# Side-chain recognition between a minibinder and a flagellar operon protein

The target was a flagellar operon protein from Bacillales, or possibly one domain of it. Its binding site combined exposed β-strands with neighboring helices and loops. The binder was a 65-residue miniprotein with two strands and two helices.

Target sequence: MSVRIDQFNHYQPLQPRKQSAKQNVSFGQLLNNELIDQRLKISKHAQERLNQRQITLSDEEWSSIERKVGEARQMGVNDSLVLVSDAALIINAKNNTVITAMDREEAKTQIFTNINGTIIMD

Starting binder: SPPPPYKYGVFFHIDFLFPGGEKKPVPLIILIPSKERAEKIAEKIKEKAKEKNMTVEDVMEIVED

The binder's first strand paired with the target between I111 and M121, its second paired with target L81 and L83, and its second helix lay near target R104 and A107. All structures and outcomes below were computed, and none was measured. Every mutation was made in the binder, on the best design available at the time, called the parent sequence.

1. The G9->A/L17->I design was predicted to grip the target more tightly than the starting binder. Both first-strand positions kept their backbone hydrogen bonds, to target M121 and I111 respectively. The new methyl group of A9 also packed against target K68, and β-branched isoleucine generally suits a strand. Either could have helped, and the pair was carried forward as the new parent sequence.

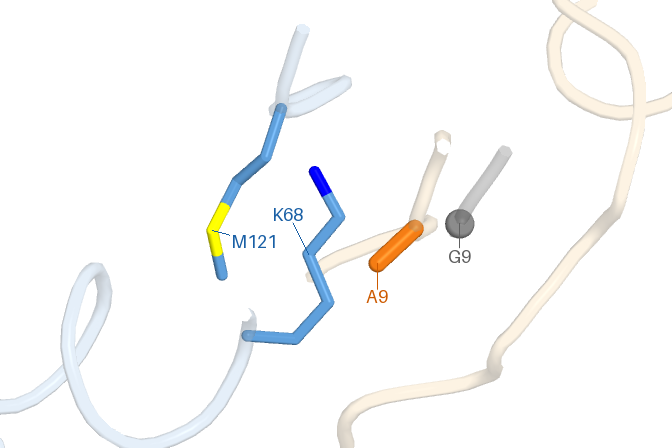
G9->A is shown near target K68 and M121, with the old side chain gray, the new one orange and target residues blue. These views use one predicted model apiece and draw its polar contacts as dashes; the text follows the consensus of the predictions, so the two can differ.

2. The F16->K mutant was expected to bind far less avidly than the parent sequence. In the first strand, F16 had packed against target L81, I90 and Q110; with lysine, no reliable complex could be modelled. Placing a charge on this largely nonpolar patch, while removing the ring that covered it, was the likely cause.

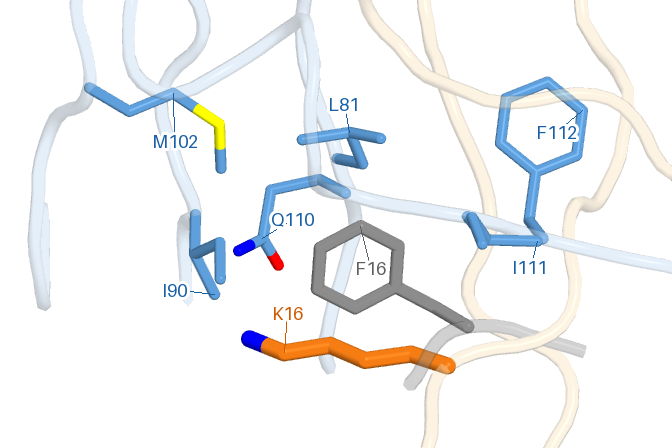
F16->K is laid onto the earlier pose, near target L81, I90 and Q110.

3. The predicted affinity of F16->K/M54->I/E57->D sank far below that of the parent sequence, and its placement was uncertain. Binder M54, in a loop, had packed on target F112, while E57, in the second helix, had formed a salt bridge with target R104. F16->K had been as damaging alone, so little could be learned about its companions.

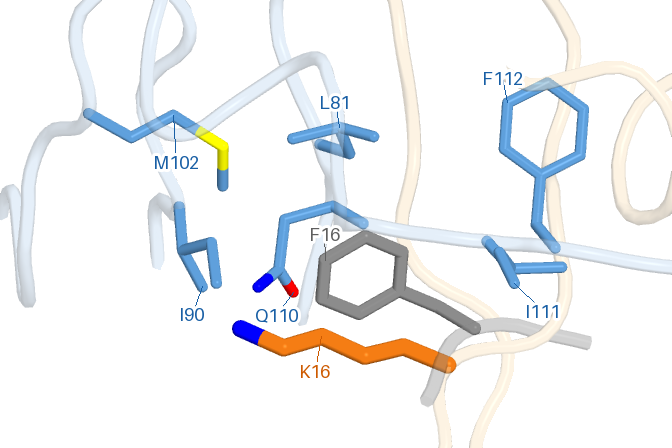
F16->K is superimposed on the earlier pose, among target L81, I90, M102 and F112.

4. D15->N/P19->R/L28->P was computed to be highly unfavorable for binding, leaving no dependable pose. Binder D15 had hydrogen-bonded to target T113 and N114, P19 had made no steady contact, and L28 had packed on target L81 and L83. Proline lacks a backbone NH and plausibly distorted the second strand, although its effect was not isolated.

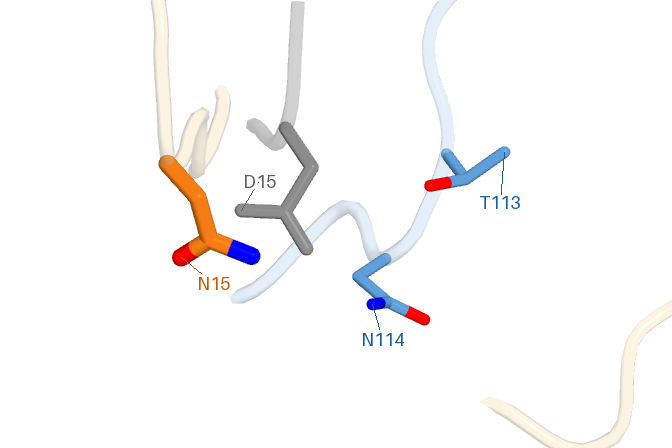
D15->N is placed on the earlier pose beside target T113 and N114.

5. When V26->M was applied, predicted binding fell sharply. V26, in the second strand, had rested against target D79, whereas the mutant could not be positioned with confidence. That modest contact did not explain so large a loss. Valine's compact, branched shape may have supported the strand better than flexible methionine.

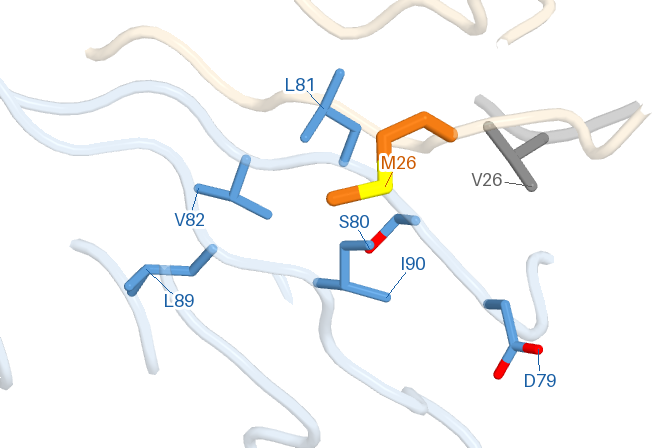
V26->M is overlaid on the earlier pose near target D79, S80 and L81.

6. The modelled grip of L28->Y was far looser than that of the parent sequence, with no settled binding arrangement. Leucine had fitted against target L81 and L83 from the second strand. Tyrosine's rigid ring and polar hydroxyl probably fitted poorly there. Together with the earlier proline design, this suggested a need for an aliphatic residue compatible with a strand.

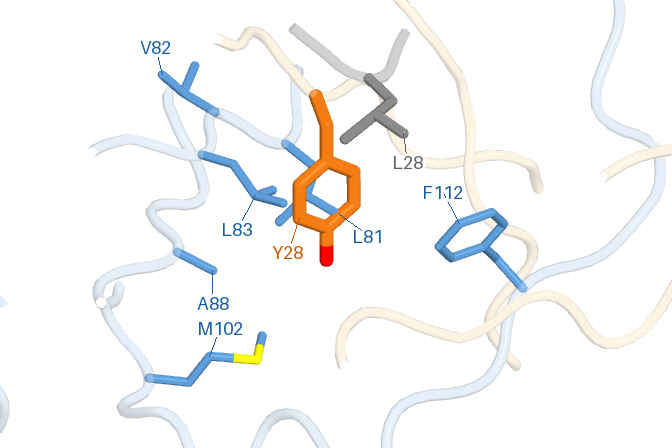
L28->Y is set onto the earlier pose among target L81, L83, M102 and F112.

7. The L31->W/A38->L/V59->F mutant was expected to bind much less avidly than the parent sequence and yielded no trustworthy complex. Binder L31, in the second strand, had nestled among target S64, I65, K68, V82 and V84. In the helices, A38 had touched target I120, and V59 had touched target L83 and F112. Each mutation added bulk at an occupied site, so crowding was plausible but could not be assigned to one position.

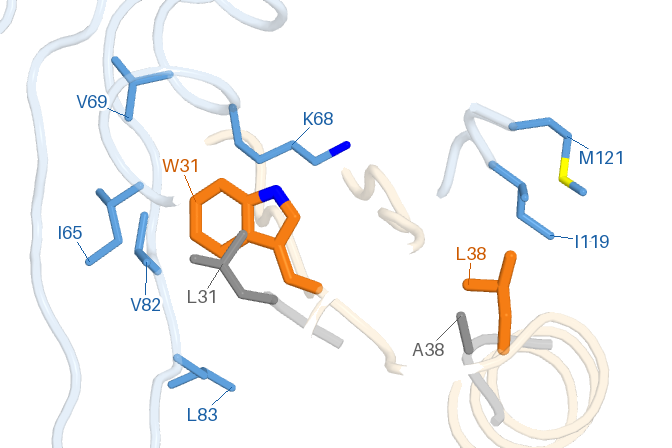
L31->W and A38->L are shown with target I65, K68, V82, I119 and M121.

8. The computed affinity of P5->G/L31->V/V59->I dropped below that of the parent sequence. Binder V31 kept the backbone bond to target L83 and the packing on V84, but no longer reached S64, I65, K68 or V82. Binder I59 retained valine's partners, and loop position 5 only grazed the target with either residue. The shorter side chain at position 31 was therefore the most likely cause.

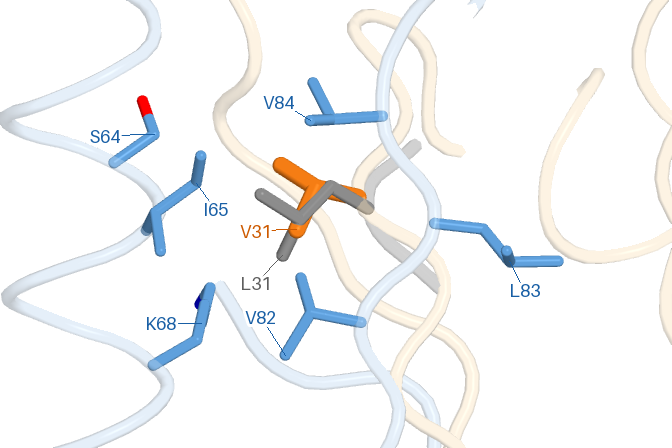
L31->V is shown with target S64, I65, K68, V82, L83 and V84.

9. I30->S was predicted to be strongly unfavorable for binding. I30 had packed on target L83 from the second strand, and the serine mutant had no convincing pose. A small polar side chain probably left this hydrophobic surface poorly covered, and may also have weakened the binder's own fold.

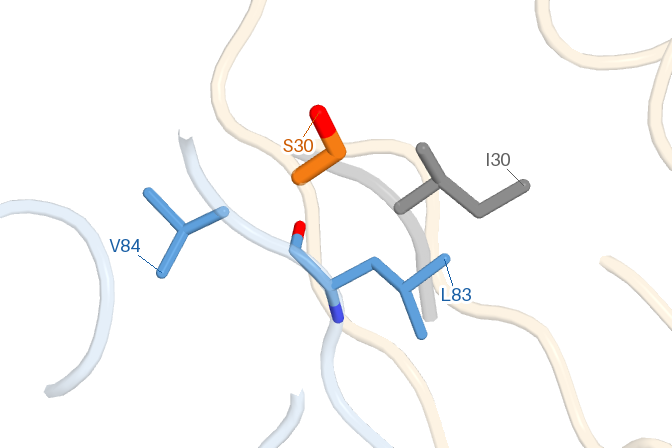
I30->S is laid over the earlier pose beside target L83 and V84.

10. With K7->N/F11->Y applied, predicted binding stayed about flat. Loop position 7 kept its hydrogen bond to target K68, which involved the backbone. In the first strand, Y11 still packed on target I119 and M121 and touched M75 in place of V77. This site apparently had room for a hydroxyl but gained nothing evident from it, and the parent sequence was retained.

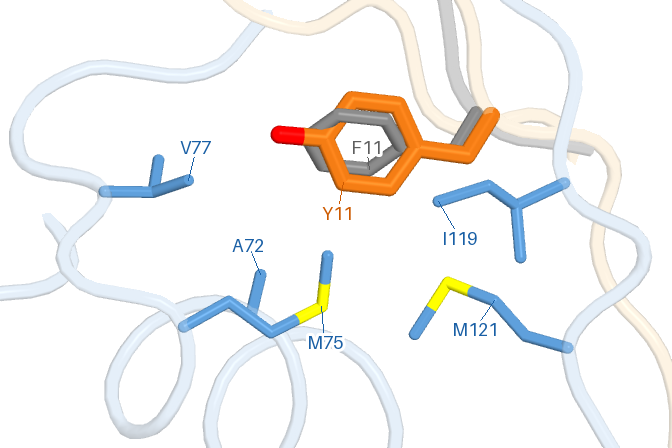
F11->Y is shown near target M75, V77, I119 and M121.

11. The predicted grip of I17->L/F18->M/M54->E was far looser than that of the parent sequence, and its orientation was unresolved. Binder I17 had paired through its backbone with target I111, F18 had packed on target I90, and M54 had packed on target F112. A carboxylate beside F112 or the lost ring at position 18 could each have been costly; this design did not separate them.

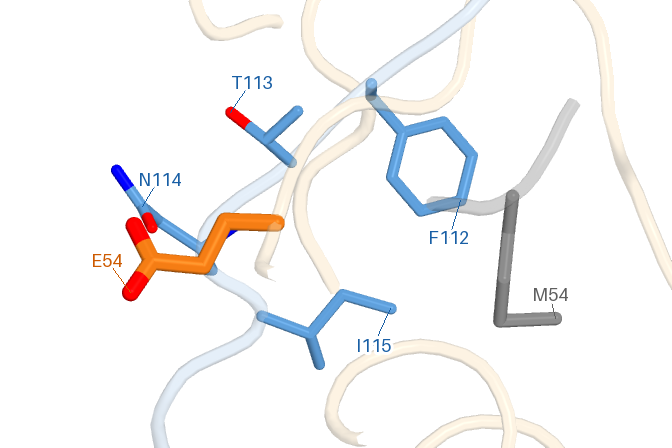
M54->E is placed on the earlier pose near target F112, T113, N114 and I115.

12. The I29->W/E61->R mutant was expected to bind less avidly than the parent sequence. In the second strand, W29 kept the backbone pairing and the packing on target V82, and traded target S80 for A72, M75 and M121. Binder R61, in the second helix, lost glutamate's marginal contact with target R104. Elsewhere, binder Y6 lost its hydrogen bond to target S64. The larger ring may have displaced its neighbors, or the added positive charge may have been unwelcome near target R104.

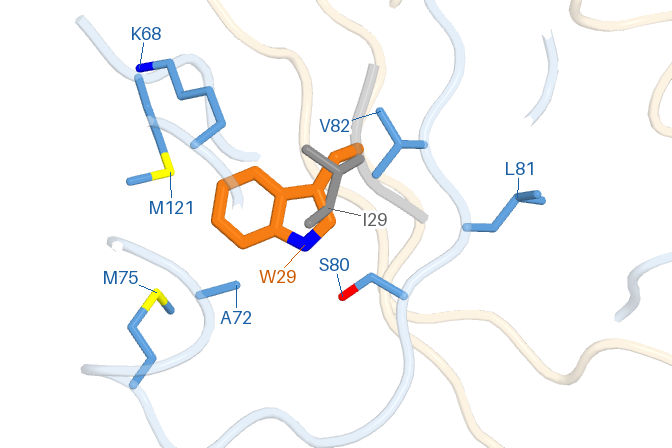
I29->W is shown among target A72, M75, S80, V82 and M121.

13. The modelled affinity of I17->L/E64->D stayed roughly level with that of the parent sequence, which was kept. Binder L17 preserved the backbone bond to target I111. In the second helix, D64 still formed a salt bridge with target R104 and still lay near the like charge of target D86, so the electrostatic balance seemed unchanged. The tolerance of leucine also pointed toward G9->A as the useful mutation in design 1, and away from I17->L as the harmful one in design 11.

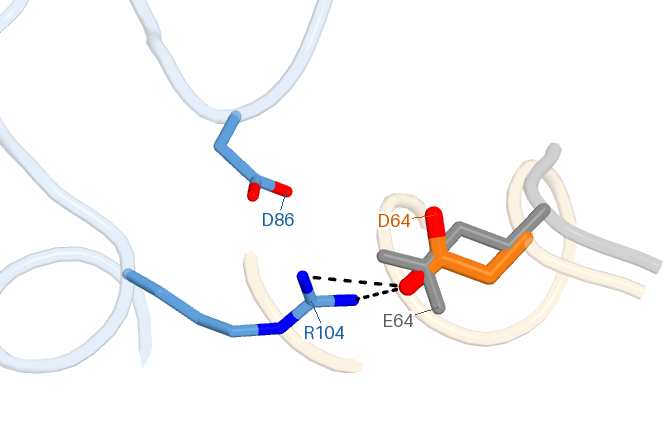
E64->D is shown with target D86 and R104.

14. F16->Y/E57->T/E61->Q was computed to be very unfavorable for binding and gave no reliable complex. Tyrosine brought a hydroxyl to the patch that F16 had occupied at target L81, I90 and Q110. Threonine removed the charge that had paired with target R104, which binder E61 had only brushed. Either of the first two changes could have accounted for the loss.

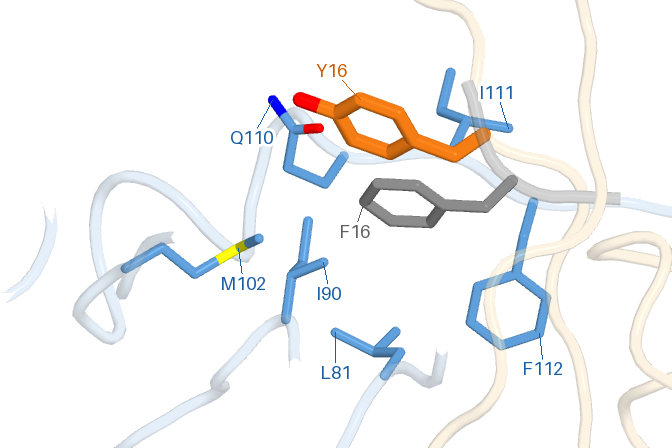
F16->Y is overlaid on the earlier pose near target L81, I90 and Q110.

15. When F16->K/L31->I was applied, predicted binding went down steeply, and the binder could not be placed reliably. Isoleucine changed the shape of the side chain that had fitted between the target's helix at I65 and its strand at V82. However, lysine in place of F16, against target L81 and I90, was probably sufficient to explain the result.

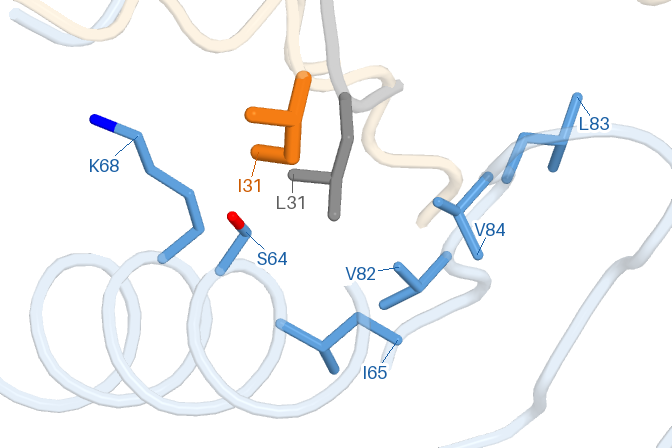
L31->I is superimposed on the earlier pose among target S64, I65, K68, V82 and V84.

16. The P27->L/K46->R/E57->D design was predicted to hold the target more tightly than the parent sequence. Binder P27 had packed on target V77, D79 and S80. L27 instead packed on the nonpolar A72, M75 and V77, and added a backbone hydrogen bond with target D79, plausibly through the NH that proline lacks. In the first helix, R46 hydrogen-bonded to target T118, which lysine had scarcely reached. Binder D57 preserved the salt bridge to target R104. The contributions could not be separated, and all three mutations entered the new parent sequence.

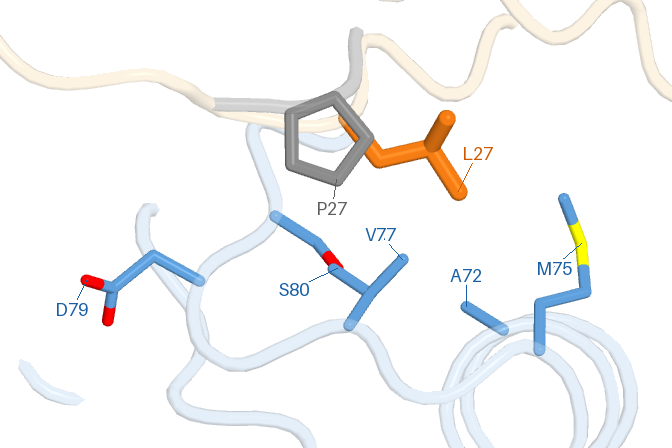
P27->L is shown with target A72, M75, V77, D79 and S80.

17. The H13->N mutant was expected to bind more avidly than the parent sequence. H13, in the first strand, had met target N116 only through the backbone. N13 kept that bond, packed against N116 and formed a further hydrogen bond to it. Its compact amide, both a donor and an acceptor, probably suited this polar edge better than the imidazole ring. The mutation was carried forward.

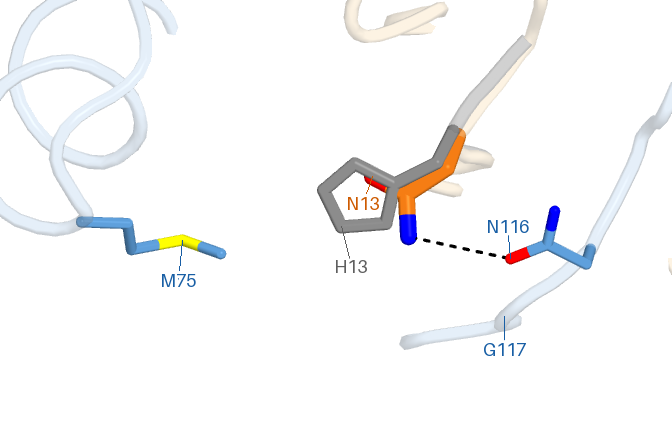
H13->N is shown beside target M75, N116 and G117.

18. The predicted affinity of I32->A/M54->I/M60->F fell far below that of the parent sequence, with no credible pose. Binder I32 had made no steady target contact but may have supported the fold. M54 had packed on target F112, and M60, in the second helix, on target A87, A88, R104 and A107. Branched or rigid replacements may have fitted these surfaces less readily than methionine, though no mutation was isolated.

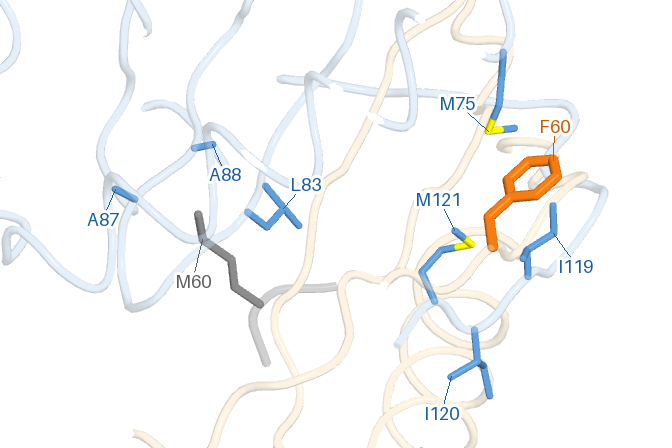
M60->F is laid onto the earlier pose with target L83, A87 and A88.

19. F16->K/V26->M was modelled as severely unfavorable for binding, and the complex was left uncertain. Binder F16 had covered target L81, I90 and Q110, while V26 had rested on target D79, S80 and L81. Each mutation had been damaging alone, and the intervening gains evidently did not compensate for the pair.

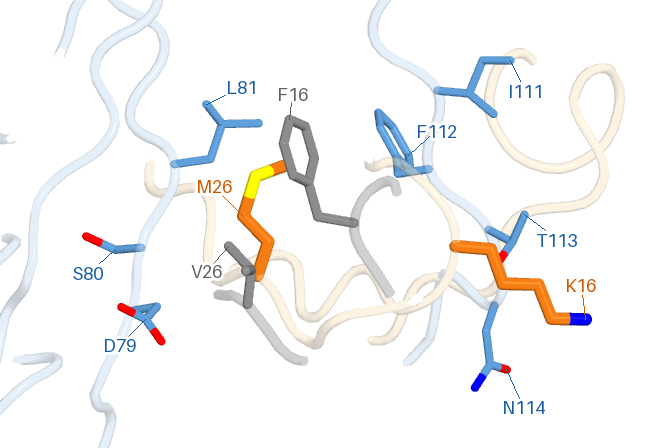
F16->K and V26->M are placed on the earlier pose near target D79, S80, L81, I111 and F112.

The best overall was design 17, which carried G9->A/H13->N/L17->I/P27->L/K46->R/E57->D. It had a confidently modelled interface and was predicted to bind far better than the starting binder.

Final binder: SPPPPYKYAVFFNIDFIFPGGEKKPVLLIILIPSKERAEKIAEKIREKAKEKNMTVDDVMEIVED

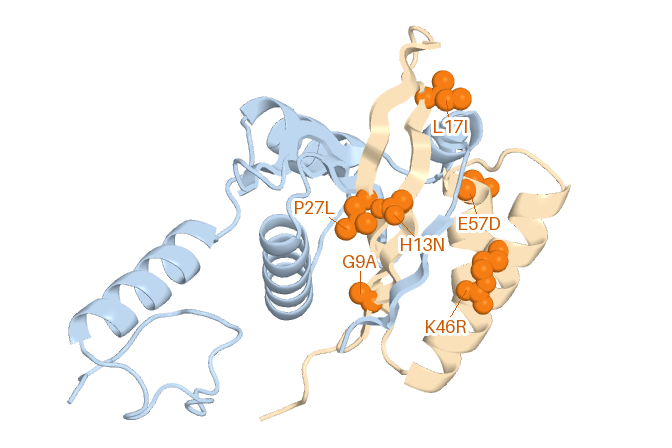
The final complex is shown with the target pale blue, the binder pale orange and the side chains that differ from the start as orange spheres.

The predictions favored a binder that paired its backbone with both target strand edges, I111 to M121 and D79 to L83, and covered the adjoining nonpolar surface with closely fitting side chains. Single mutations gave the clearest support for binder F16 against target L81 and I90, L28 and I30 against target L83, and V26 near target D79. Combined mutations suggested keeping leucine at 31, isoleucine at 29 and methionines at 54 and 60. They also supported alanine at 9 beside target K68 and leucine at 27 toward target A72 and V77.

At the polar margins, the predictions favored asparagine at binder position 13 for target N116 and, less certainly, arginine at 46 for target T118. Either acidic residue at 57 or 64 maintained a salt bridge with target R104, and position 11 accepted phenylalanine or tyrosine. The changes to avoid, on this computed evidence, were charge at 16, a small polar residue at 30, methionine at 26 and tyrosine at 28. Proline within the paired strand and large rings at already filled sites were also suspect.